Client: What is the target, and where does the binder sit?

Consultant: It is eL20, a large ribosomal subunit protein from Saccharolobus solfataricus. The site is an exposed strand edge, together with a neighboring loop and an arginine-bearing helix.

Client: Here is the target sequence: MSGIKFYLVKGTALFGESHYPEKRKFVKIVRALNEKQAIEYVYSHFGSKNKIKRYNIKIEQISEIKEEEIPDRRIRELAKVDKIIM

And here is the starting minibinder, 67 residues long: PFIAAIVVRAVVEADGDRHLAARYIRRELGPGVELREARRHMHPDGSYTATADLLIDGEPWTIILHN

Backbone model:
Amino acid sequence: MSGIKFYLVKGTALFGESHYPEKRKFVKIVRALNEKQAIEYVYSHFGSKNKIKRYNIKIEQISEIKEEEIPDRRIRELAKVDKIIM
Amino acid sequence: PFIAAIVVRAVVEADGDRHLAARYIRRELGPGVELREARRHMHPDGSYTATADLLIDGEPWTIILHN
């Protein structure tokens, strides 16, 4: 879909708020329709995986990046196996 | 080279094996980047998430790719 792009979202988040708090820098690369969706993916990731509340996540930079700059399923070597699909 | 891209590539190619990913990262980026944790998760829709927790010159970072 020509509207889906890759976004690089950079910021900081507070890990371990109630135990051993540590402010860590992050970069998330994600496919999204727009910046708002990319930002929501960041919040969802940290909320789900690390239980970090939205107010402890600061978005500092967001940019669109080219697909060829992303390691993907370049499991392309997998795809080199002709039509072999799992 | 883009550090984030190299790191997530290493995690993806190592299928989340932290020791293998660390070897790839050390080779590509040298000793200033230390991998502390790596994981890879395949989602039901065929996409995946690769995550790396690392130190860059002693500073803690988390780098995530959802592709």

How do they fit together?

Consultant: The binder's third strand pairs with the backbone of target K25, V27 and I29, while its first helix and Y48 meet target P71. All structures and binding changes here are computed, not measured. Each mutant is compared with the parent sequence, meaning the best design so far.

Client: Do A4E and V12Y together make it a weaker binder?

Consultant: Yes, far weaker by prediction, so the parent sequence stays. Both sit in the binder's first helix, where A4 rests against target V27 and V12 has no steady contact. The mutant cannot be placed reliably on the target. A charge beside V27 or an oversized ring could be responsible, but the two aren't separated.

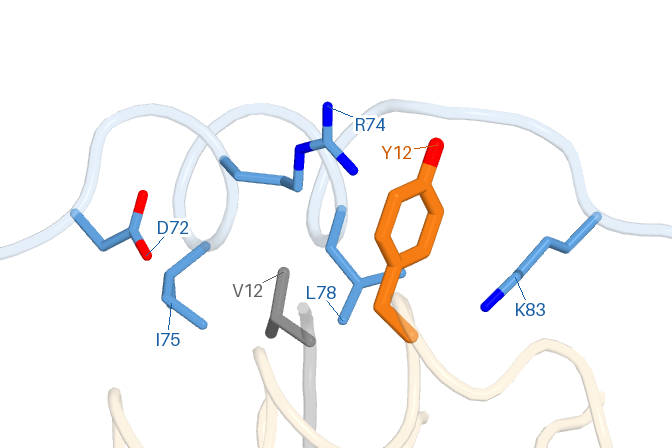
V12Y near target D72, R74, I75, L78 and K83, with the old side chain gray, the new one orange and target residues blue. Each close-up shows one of several predicted models, with close polar atoms joined by dashes; the discussion ignores those that don't recur across predictions.

Client: What are T62M and I64T likely to do to binding?

Consultant: They are predicted to enhance it, and both carry forward. These third-strand positions keep their backbone pairing. M62 gains packing on target F15, plausibly because methionine is long and nonpolar, while T64 gives up packing on target K28, H45 and F46. The binder also shifts, bringing its H66 against target K28 and Y41, so neither replacement can take sole credit.

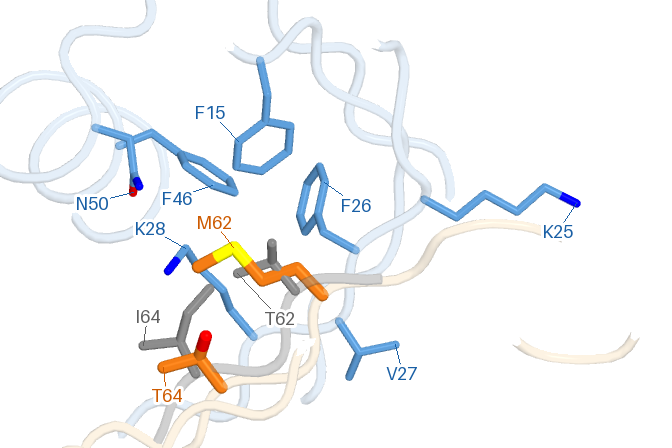
T62M and I64T with target F15, K25, V27, K28 and F46.

Client: Would the R40L, M42D mutant bind more weakly than the parent sequence, or more strongly?

Consultant: More strongly, the model says, and both replacements are kept. The old first-strand residues lay against target I75. Now D42 forms salt bridges with target R73 and R76, which L40 only grazes. Removing a positive charge and adding a negative one probably suits this basic patch.

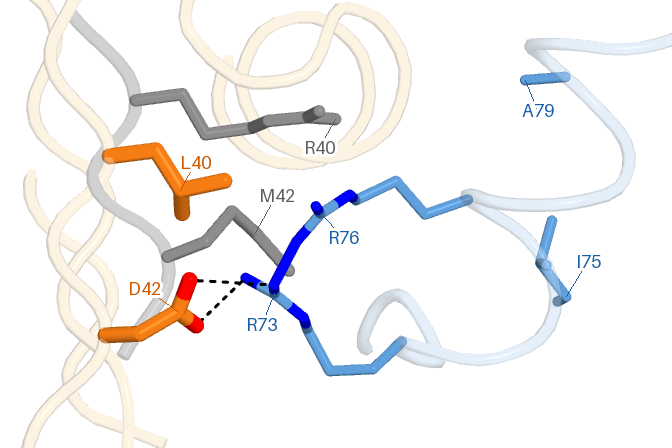
R40L and M42D beside target R73, I75, R76 and A79.

Client: Hypothetically, would E13F make binding worse or better?

Consultant: Neither, as predicted binding hardly moves, and E13 stays. This first-helix glutamate only brushes the target, whereas phenylalanine lies against target E77, K80 and I84. Binder R9, H66 and N67 lose hydrogen bonds, which may cancel the added packing.

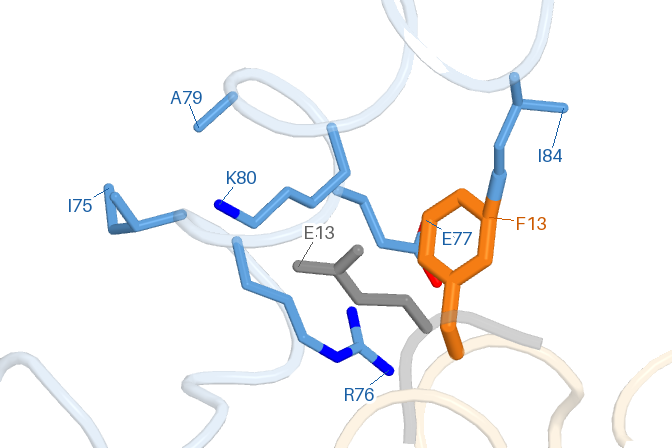
E13F with target R76, E77, K80 and I84.

Client: Do E59Q and W61I make it a weaker binder?

Consultant: No, modelled binding is about unchanged, and the parent sequence stands. On the third strand, Q59 loses the salt bridge to target K25. I61 still touches that lysine but lacks tryptophan's reach to target K10, F26 and V27. Those contacts seem less important than they look.

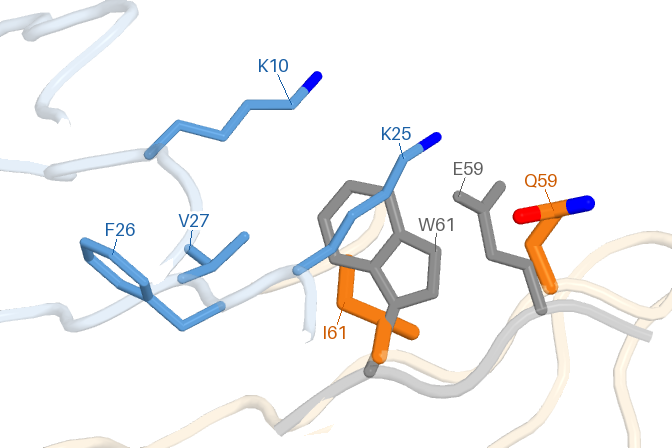
E59Q and W61I with target K10, K25, F26 and V27.

Client: What are P1F and M62V likely to do?

Consultant: Diminish predicted binding, so neither is adopted. At the binder's tip, P1 skims target L8, and F1 finds no lasting partner. V62 keeps the backbone pairing and the contact with target F15, and adds target F26, which binder W61 stops touching. These contacts don't clearly explain the decline.

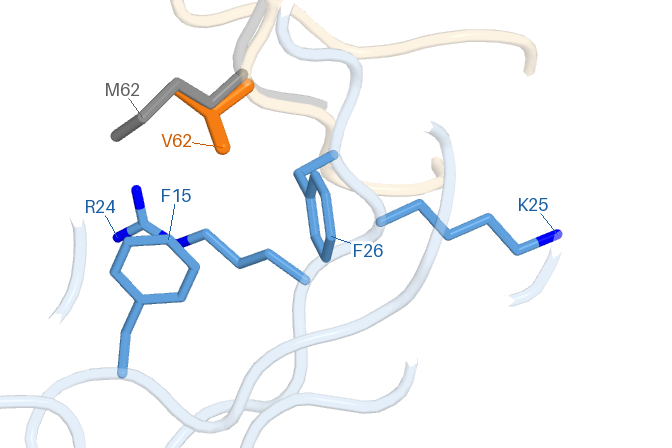
M62V with target F15, R24, K25 and F26.

Client: Would the N67W mutant bind more weakly or more strongly?

Consultant: More weakly is the prediction, so N67 remains. At the end of the third strand, asparagine touches target F6 and hydrogen-bonds to target R31. Tryptophan keeps the first contact and reaches target R73, but loses the hydrogen bond, and several first-helix contacts disappear. A small polar side chain appears to fit better.

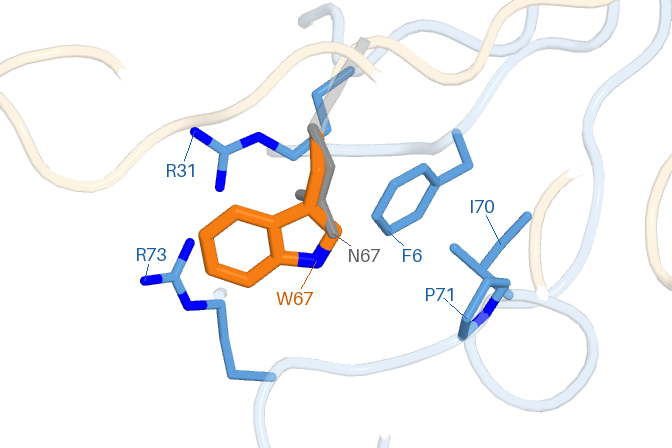
N67W among target F6, R31, I70, P71 and R73.

Client: Would A5L make this binder worse at binding, or better?

Consultant: Better, by the computation, and it joins the parent sequence. On the first helix, alanine scarcely reaches target I65 and E69, while leucine settles against E69. The longer nonpolar side chain probably fills spare room without disturbing other contacts.

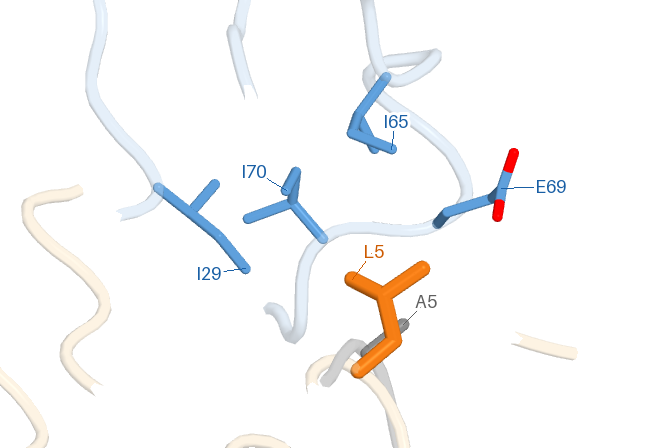
A5L with target I29, I65, E69 and I70.

Client: Does Y48F weaken binding?

Consultant: No, it is predicted to be about the same, and Y48 is retained. Either ring on the second strand lies against target R73, but phenylalanine cannot hydrogen-bond to the backbone of target P71. The hydroxyl looks dispensable, although new contacts from binder L20 and R23 may compensate.

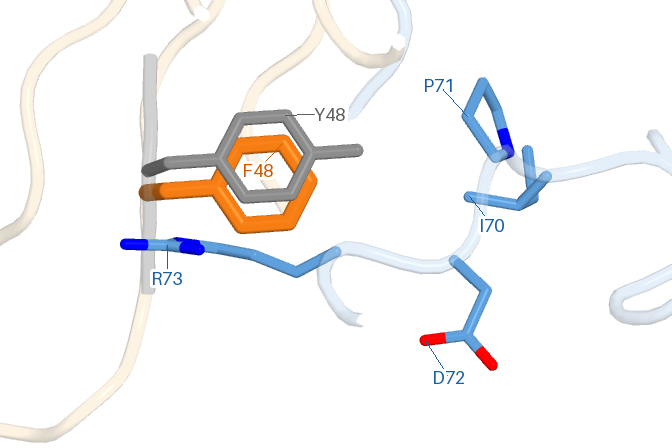
Y48F beside target I70, P71, D72 and R73.

Client: What are P60Y and N67Q likely to do to binding?

Consultant: They are expected to diminish it slightly, so both are dropped. On the third strand, Y60 keeps touching target R24 but loses proline's contact with target E22 and its backbone bond to target K25. Q67 trades the hydrogen bond to target R31 for packing on target I70. Either end of the strand could account for the cost.

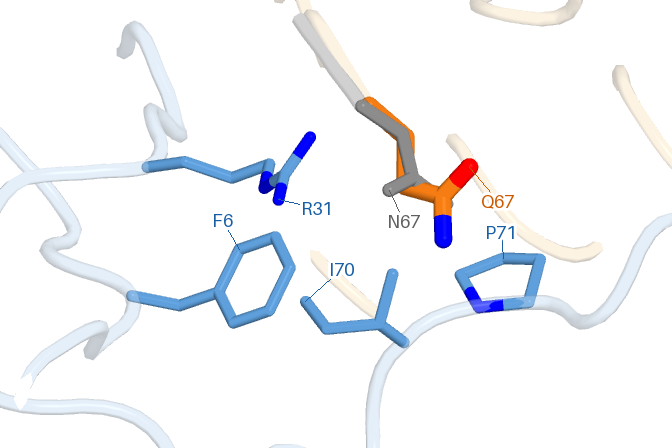
N67Q with target F6, R31, I70 and P71.

Client: Would the R9W, E13Y mutant bind more weakly than the parent sequence, or more strongly?

Consultant: More weakly in the model, so it is set aside. On the first helix, W9 keeps arginine's contacts with target E69 and P71 and adds target I70 and I75. Y13 reaches target A79 and D82, where glutamate had no steady partner. Binder L5 and H66 lose some packing, perhaps outweighing what the rings add.

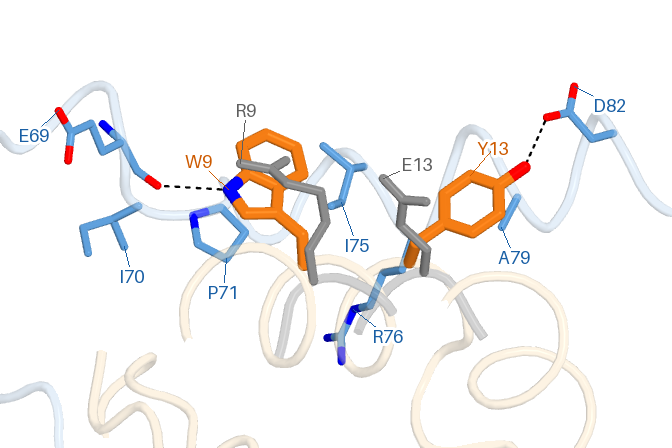
R9W and E13Y with target E69, I70, P71, I75, A79 and D82.

Client: Hypothetically, would W61I alone be worse or better?

Consultant: Neither, with predicted binding roughly equal, so W61 stays. Again isoleucine touches only target K25, and binder P60 loses its backbone bond to that residue. This supports the inference that the large ring is optional.

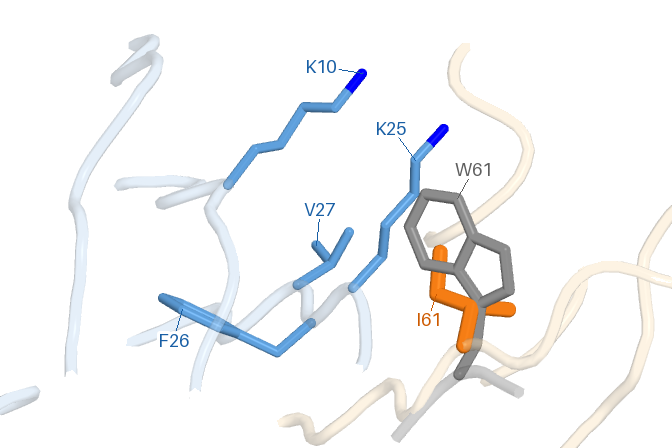
W61I with target K10, K25, F26 and V27.

Client: Do W61Q and T64D make it a weaker binder?

Consultant: Yes, weaker as modelled, and the parent sequence holds. Q61 touches only target K25, while D64 keeps its backbone pairing and gains a salt bridge to target K28. Isoleucine shed the same contacts at 61 without penalty, so the cost may lie in glutamine's polarity or in partly burying aspartate's charge.

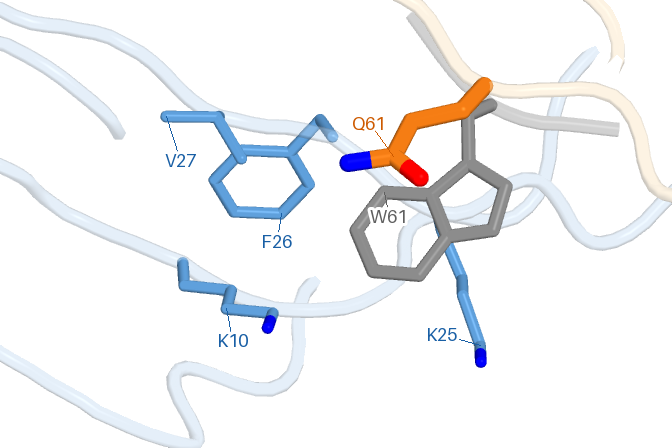
W61Q with target K10, K25, F26 and V27.

Client: What are D15E and I63Y likely to do?

Consultant: Slightly diminish predicted binding, so neither is kept. In a binder loop, D15 pairs with target R73, and the longer E15 also reaches target R76. On the third strand, Y63 touches target V27 as isoleucine did. Binder Y48, P60 and H66 each lose a contact, which may offset the extra salt bridge.

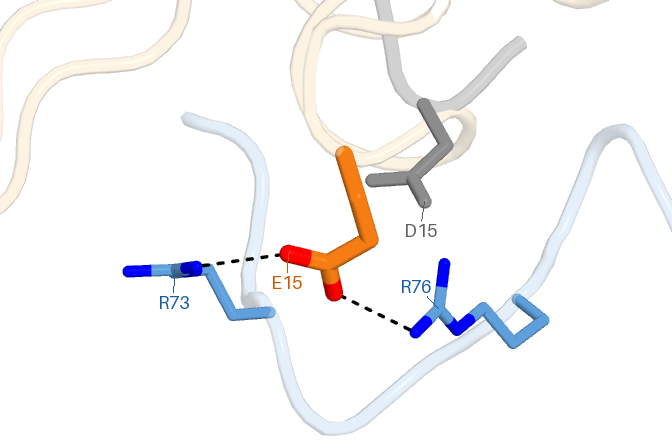
D15E with target R73 and R76.

Client: Which design ranks best overall?

Consultant: The one carrying A5L, R40L, M42D, T62M and I64T. It is predicted to bind far better than the start, with a confidently modelled interface.

Its sequence is: PFIALIVVRAVVEADGDRHLAARYIRRELGPGVELREARLHDHPDGSYTATADLLIDGEPWMITLHN

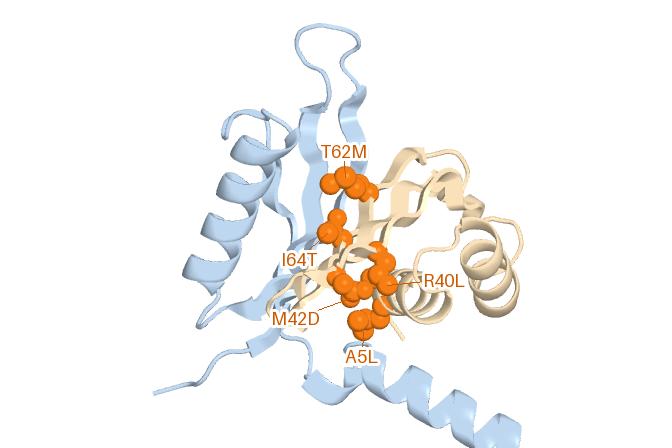
The whole final complex, with the target pale blue, the binder pale orange and side chains that differ from the start as orange spheres.

Client: What does this target want from a binder?

Consultant: The predictions favor a strand whose positions 60, 62 and 64 pair with target K25, V27 and I29, with methionine at 62 and threonine at 64 favored as a pair. Binder L65 and H66 add packing, and the small, polar N67 reaches target R31. On the binder's helix, they favor leucine at 5, while V8, R9 and V12 cover target P71. Around target R73, they favor aspartate at binder 42 together with uncharged leucine at 40, alongside D15 and either tyrosine or phenylalanine at 48. Binder 61 accepts tryptophan or isoleucine.

They disfavor A4E with V12Y most of all, and also tryptophan at 67, paired aromatics at 9 and 13, P1F with M62V, and W61Q with T64D. Extra bulk or another salt bridge often brings no predicted gain when contacts elsewhere are lost.